# Reshaping a nanobody against a deazaflavin-dependent oxidoreductase

The starting design was a 113-residue nanobody set against strands and loops of its target, a nitroreductase family deazaflavin-dependent oxidoreductase from Actinomycetes. All structures and binding outcomes here were computed from a model of each variant's interface, not measured.

Target sequence: MPTVPSDEEFRTYNEGVIREFRANRGTVSRPPFPILLLTTTGARTGRRATVPLGFGVDDEGRVFVVASKAGSPTHPAWFHNLRADPVVTVELGAGSYRARAVVTTGEERDRLYRLVSDGTSAYEQNTDRKFPVIVLEGVPAPA

Starting nanobody: DVQLQASGGGSVQAGGSLRLSCVASQNISRFLNIGWYRQVPGSQRERVALILFNIILYAGSVEGRFTISRDNAKNSIYLQMNNLKPEDSAVYYCRAGDYRAYWGQGTQVTVSS

Here is the predicted structure of the unmutated complex.
């Protein structure tokens, strides 16, 4: 198992990914798969926080993300943020949109998770918790 | 409302090619999420190819064989399907949308071995 970066190293890595993403119309050299940027509002601080995430698209065209935190026993901070304030900003490709984060449950969560899981289903096989799966439904611009 | 008309389906032998077209009733330049889906009776609809903003995504089973494109001047979305296989047989639907999805009626593709 590769060495897990420190929190500071991880933040520096993400800042680099975000910078590359924005400079290159949403494409990055690392990771080698498509990502989006998710911006949430800190539940306690009110400050905006942006993270790069892999995403899936379902059979209805909805964009979704998984709150796996690499198999950590706790949910990522951005998941807690969107529970407190579900209106988020998504940057994808060269565009962006406001979205309402909808946490899926039950069979819908399981179905969406299976669309993006492969060998990584081992994370859930080795843990008591199912990872939240969040649909990012676009909202119209304010009138 | 936006209306989508899909066409270009038909019967072809394995290894052949088809080009699907989807004409929109309105200017498609405003659509940021456009794509092609397919469905075999009794199965769930499957994403085939999609343009999401400027990002193009393909189902693994069609990557390298199918090409999605758009022509904003003709309000059209295309799917070029090469090296067709019997498992590509399905009804193909075009989809376009921003926060609301619009679907075409579908066009049948039948690939015989």
């Amino acid at each position: 198992m590769p060495t897990v970066p420190s929190d500071e190293e991880f933040r520096t890595y993400n800042e680099g990914v975000i910078r590359e993403f924005r400079a290159n119309r949403g494409t990055v050299s690392r990771p080698p798969f498509p990502i989006l940027l998710l911006t949430t509002t800190g539940a306690r601080t009110g400050r905006r926080a942006t993270v790069p995430l892999g995403f899936g698209v379902d059979d209805e065209g909805r964009v979704f993300v998984v709150a796996s935190k690499a198999g950590s026993p706790t949910h990522p901070a951005w998941f807690h943020n969107l529970r407190a304030d579900p209106v988020v900003t998504v940057e994808l490709g060269a565009g962006s949109y406001r979205a309402r984060a909808v946490v899926t449950t039950g069979e819908e969560r399981d179905r969406l998770y299976r669309l993006v899981s492969d060998g990584t289903s081992a994370y859930e096989q080795n843990t008591d918790r199912k990872f939240p799966v969040i649909v990012l439904e676009g909202v119209p611009a304010p009138a | 409302d936006v209306q989508l008309q899909a066409s270009g389906g038909g019967s072809v032998q394995a290894g052949g090619s088809l080009r699907l077209s989807c004409v929109a009733s309105q200017n498609i330049s405003r659509f940021l999420n456009i794509g092609w889906y397919r469905q075999v009776p009794g199965s769930q609809r499957e994403r085939v190819a999609l343009i999401l903003f400027n990002i193009i995504l393909y189902a693994g089973s069609v990557e390298g064989r199918f090409t999605i494109s758009r022509d904003n001047a003709k309000n059209s979305i295309y799917l070029q399907m090469n090296n067709l296989k019997p498992e590509d047989s399905a009804v193909y639907y075009c989809r376009a949308g921003d926060y609301r999805a619009y679907w075409g009626q579908g066009t049948q593709v039948t690939v015989s071995s």

Numbering runs sequentially along each chain, not by an antibody scheme. Of the three binding loops, CDR2 supplied a hydrophobic cluster, L52, F53, I55 and L57, around target F55 and L92. CDR1 reached target G61, CDR3 touched target E60, G61, G138 and P140, and the framework leaned on target V57 and D59.

## Round 1: L52F + Y99W

Binder L52 lay against target F55, V63 and L92, while Y99 in CDR3 rested on target G138 and P140. In the L52F + Y99W variant, predicted recognition of the target was far poorer, so the starting design remained the running best.

The nanobody could not be placed reliably. Either larger side chain may have crowded its site.

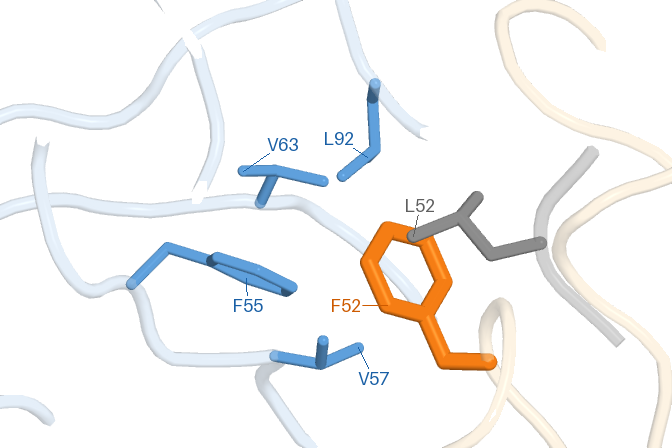
L52F beside target F55, V57, V63 and L92, with the old side chain gray, the new one orange and target residues blue. Here and below, any dashes link polar atoms that lie close in one sampled model; only those that persist from model to model count as bonds in the text.

## Round 2: N33R + F53L

In CDR1, N33 hydrogen-bonded to the backbone of target G61, and in CDR2, F53 touched target L92, G95 and Y97. Once N33R + F53L was in the sequence, predicted affinity was lower, and the pair was dropped.

Both new residues kept their partners, but binder Y37 lost target D59, and contacts around target V57 rearranged. Leucine may have covered the patch less fully than a ring, or the long arginine may have shifted the nanobody.

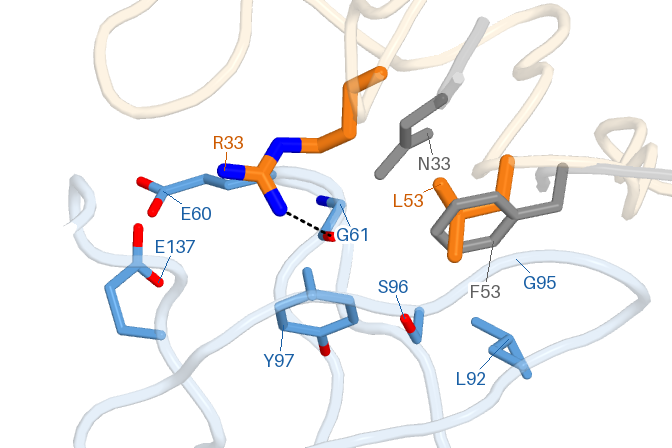
N33R and F53L with target residues including G61, L92, G95 and Y97.

## Round 3: L52Y + F53V + I55S

Binder L52, F53 and I55 all converged on target L92, with I55 also meeting target G93. Under L52Y + F53V + I55S, the modelled interface became far weaker, and the running best stood.

No dependable pose emerged. Adding hydroxyls while shrinking two side chains probably spoiled the hydrophobic cluster, though no single change could be blamed.

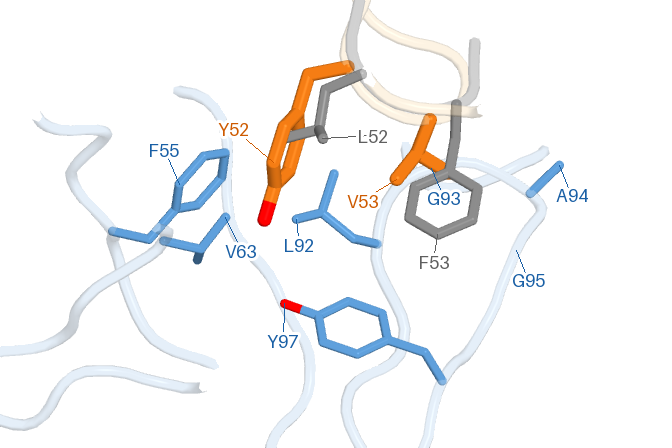
L52Y and F53V, laid onto the earlier design's pose, near target F55, V63, L92 and Y97.

## Round 4: L32I + N33S

Binder L32 had no lasting contact with the target, while N33 bonded to the backbone of target G61. In the L32I + N33S variant, predicted recognition was better, and it became the running best.

S33 gave up the hydrogen bond, but I32 now met target Y97. Extending the hydrophobic contact beside binder F53 may have outweighed that loss, although neither change was tested alone.

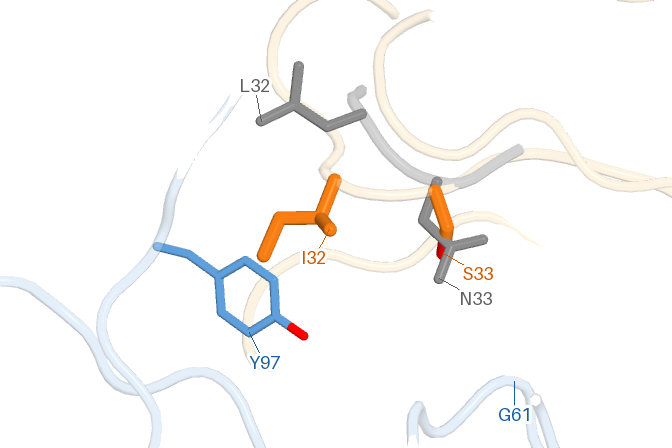
L32I and N33S with target G61 and Y97.

## Round 5: I32L + N54D + I56K

Binder I32 touched target Y97, N54 hydrogen-bonded to the backbone of target R25 and A94, and I56 had no regular partner. With I32L + N54D + I56K in the sequence, expected affinity was far lower, and all three were discarded.

The binding position became uncertain. One plausible cause is that aspartate, unlike asparagine, cannot donate a side-chain hydrogen bond to a backbone carbonyl, but the other changes may have contributed.

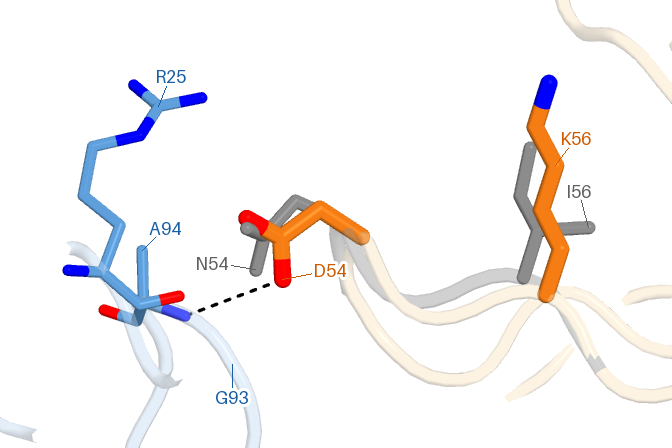
N54D and I56K with target R25, G93 and A94.

## Round 6: I55H + Y99W

Binder I55 sat against target L92 and G93, and Y99 lay along target G138, V139 and P140. Under I55H + Y99W, the computed interface became far weaker, and neither change was kept.

Again there was no trustworthy pose. Polar histidine may have suited the hydrophobic patch poorly. Y99W had now appeared in two large losses, but never alone, so its share was unclear.

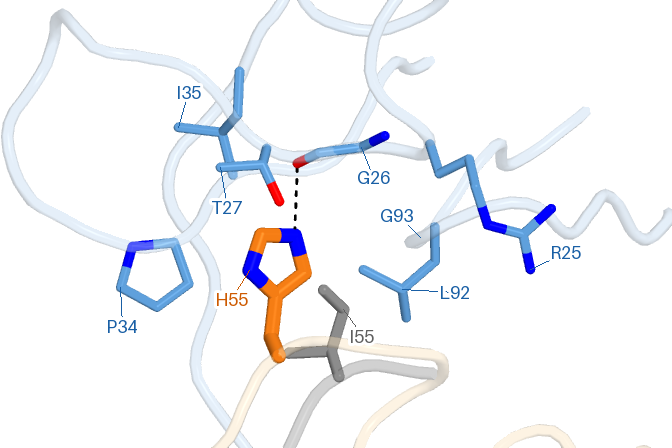
I55H among target residues including R25, P34, L92 and G93.

## Round 7: Y99K

Binder Y99, whose ring spanned target G138 to P140, was next replaced on its own. In the Y99K variant, predicted recognition was poorer, so tyrosine stayed.

Lysine reached only target P140. A flat ring probably covers this stretch of backbone and proline better than a flexible, charged chain.

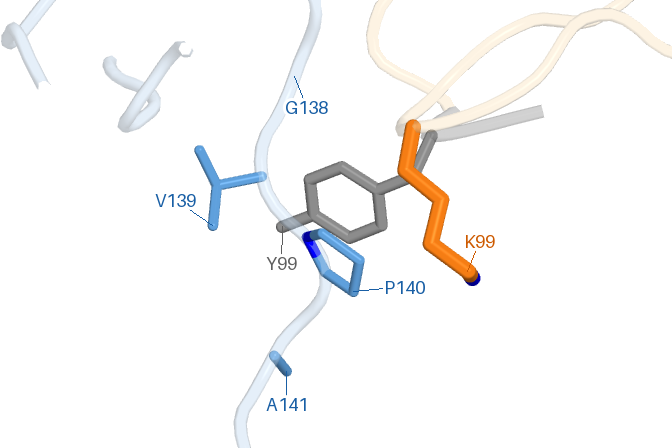
Y99K beside target G138, V139, P140 and A141.

## Round 8: G97Y

Binder G97, in CDR3, made no consistent contact with the target. Once G97Y was in the sequence, predicted affinity was higher, and the change joined the running best.

The new binder Y97 hydrogen-bonded to the backbone of target G138. Framework Y37 and R47 gained backbone bonds to target E60 and D58, respectively, while some packing against target F55, V57 and D59 disappeared. Tyrosine likely bridged a gap that glycine could not.

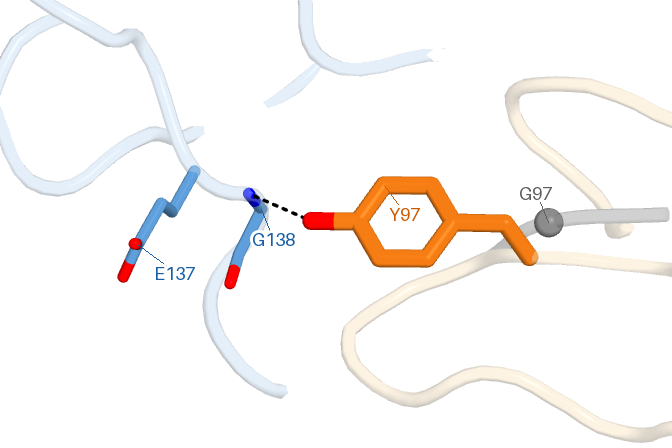
G97Y with target E137 and G138.

## Round 9: I56L

Binder I56 lay between two contacting CDR2 residues without engaging the target itself. Under I56L, the modelled interface became neither clearly stronger nor weaker, and the running best was retained.

Leucine also found no partner, as might be expected for a conservative swap outside the contact surface.

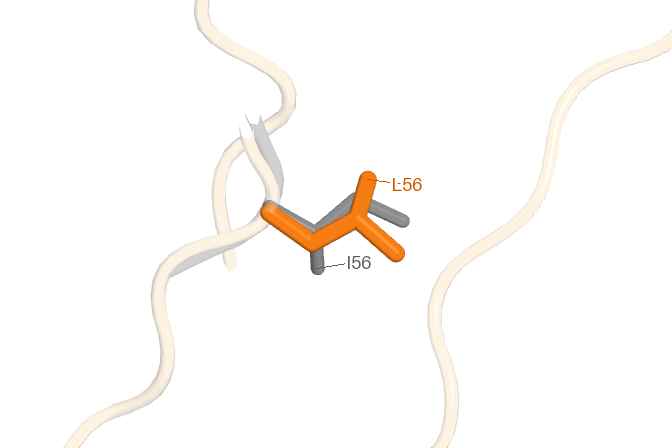
I56L, with no target residue close enough to be drawn.

## Round 10: R100T

Binder R100, in CDR3, had no persistent target contact. In the R100T variant, predicted recognition was essentially intact, but the change was not carried forward.

Threonine stayed clear of the target too, suggesting that arginine's charge and length mattered little here.

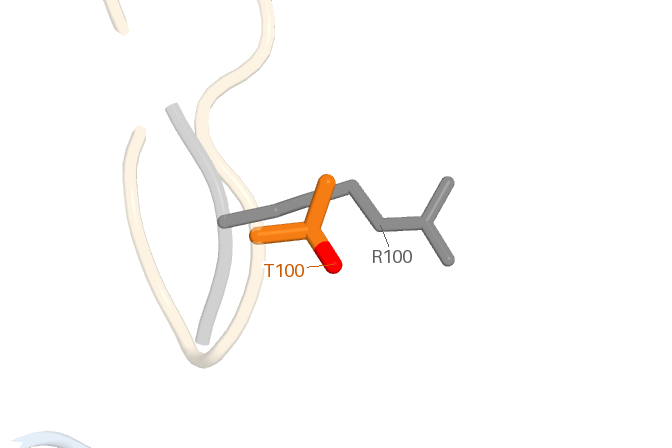
R100T, with no target residue near enough to show.

## Round 11: F53Y

In the running best, binder F53 touched target L92, G95, S96 and Y97. With F53Y in the sequence, expected affinity was about unchanged, and phenylalanine stayed.

Tyrosine preserved most of the packing and hydrogen-bonded to the backbone of target S96. That bond may only have repaid the cost of taking a polar group out of water.

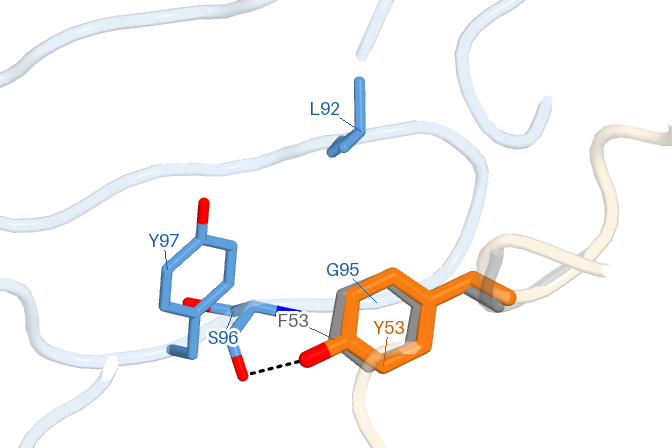
F53Y against target L92, G95, S96 and Y97.

## Round 12: I32V + I55M

Binder I32 rested on target Y97, and I55 on target L92 and G93. Under I32V + I55M, the computed interface became far weaker, so both isoleucines remained.

V32 still met target Y97, while M55 kept target L92, lost G93 and reached P34 and F55. These contacts do not readily explain so large a drop. Isoleucine's particular shape may have mattered at either site.

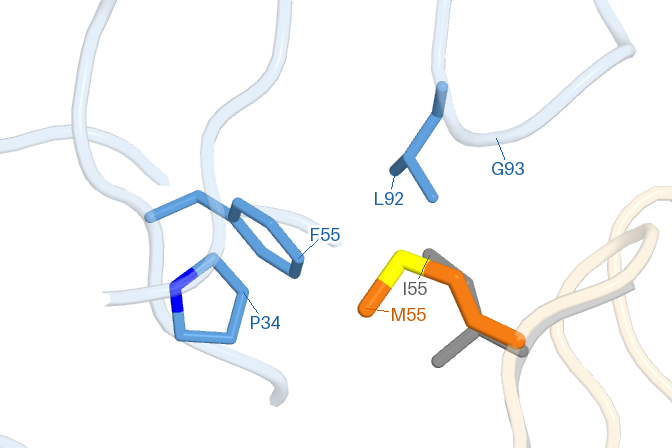
I55M with target P34, F55, L92 and G93.

## Round 13: I56L + R95V + A101S

In CDR3, R95 hydrogen-bonded to the backbone of target E60, whereas binder I56 and A101 had no stable contacts. In the I56L + R95V + A101S variant, predicted recognition was better, making it the running best.

V95 only grazed target E60, while S101 packed against it and took over the backbone bond. Binder S33 gained a bond to target G61, and Y37 moved its bond from target E60 to D58. Since I56L alone had been neutral, the CDR3 pair probably mattered most, perhaps letting this target loop settle against shorter side chains.

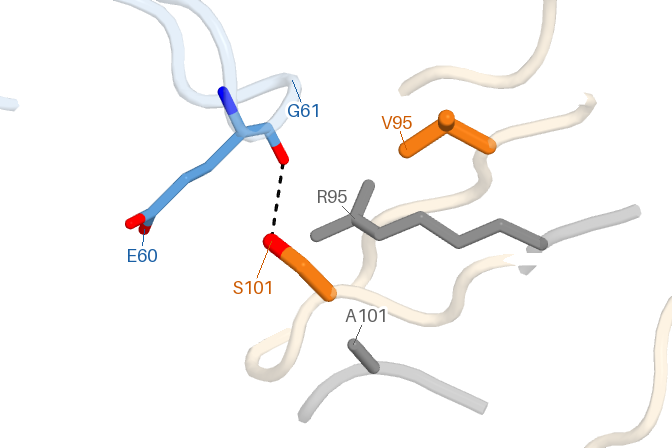
R95V and A101S beside target E60 and G61.

## Round 14: L50G + D98P

In CDR2, L50 touched target V57, and in CDR3, D98 just brushed target G138. Once L50G + D98P was in the sequence, predicted affinity was roughly unchanged, and the pair was not adopted.

Neither new residue held a contact. Framework R47 now met target V57, possibly making up for the missing leucine.

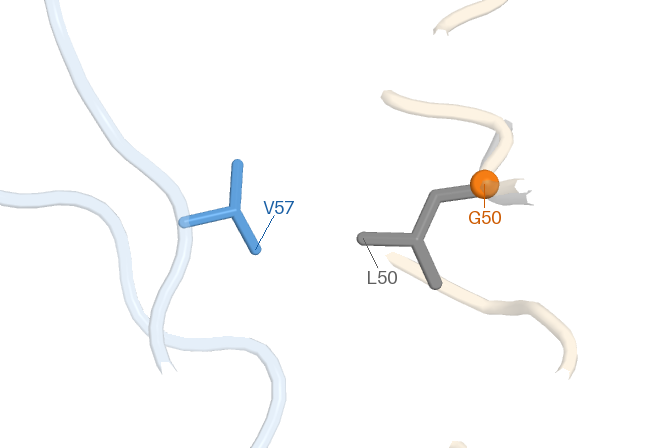
L50G with target V57.

## Round 15: S101R

Binder S101 lay against target E60 and bonded to its backbone. Under S101R, the modelled interface became weaker, so serine stayed.

Arginine kept both contacts, but binder S33 lost its bond to target G61, L50 left target V57, and the framework's bonds rearranged. Its bulk probably disturbed the fit more than its charge helped beside this acidic loop.

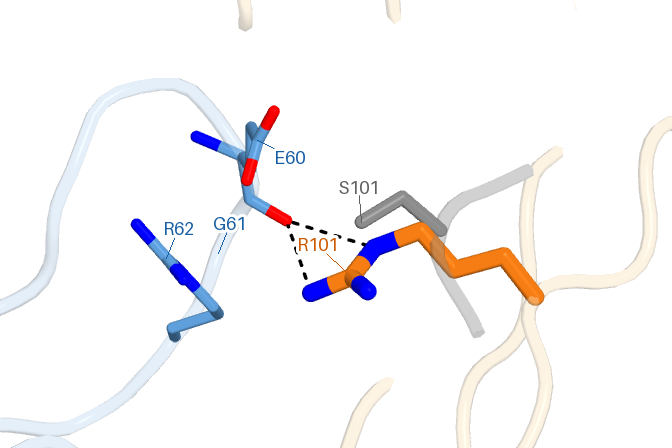
S101R beside target E60, G61 and R62.

## What this target wants

The best design came from round 13 and carried L32I + N33S + I56L + R95V + G97Y + A101S. Its predicted binding was far better than the starting design's, with a confidently modelled interface.

Final nanobody: DVQLQASGGGSVQAGGSLRLSCVASQNISRFISIGWYRQVPGSQRERVALILFNILLYAGSVEGRFTISRDNAKNSIYLQMNNLKPEDSAVYYCVAYDYRSYWGQGTQVTVSS

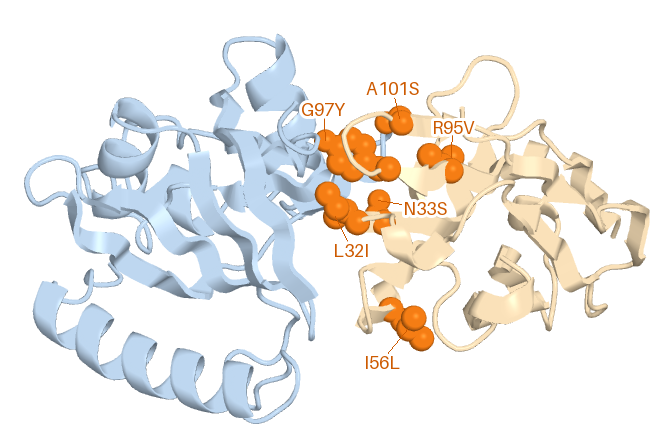
The final complex, with the target pale blue, the binder pale orange and side chains that differ from the start as orange spheres.

The predictions favor a closely fitted hydrophobic surface over target F55, L92 and Y97, built from binder I32, L52, I55, L57 and phenylalanine or tyrosine at 53. Beside it, binder N54 bonds to the backbone of target R25 and A94. In CDR3, they favor tyrosines at 97 and 99 against target G138 to P140. The target's acidic loop, D58 to G61, was held largely through its backbone, by binder S33, Y37, R45 and S101, with a compact valine at 95 nearby.

Binder positions 50, 56, 98 and 100 each tolerated a substitution. The predictions argue against lysine at 99 and arginine at 101. Less certainly, because the changes came in groups, they also argue against larger rings at 52 or 99, smaller side chains at 53, aspartate at 54 and replacing isoleucine at 55.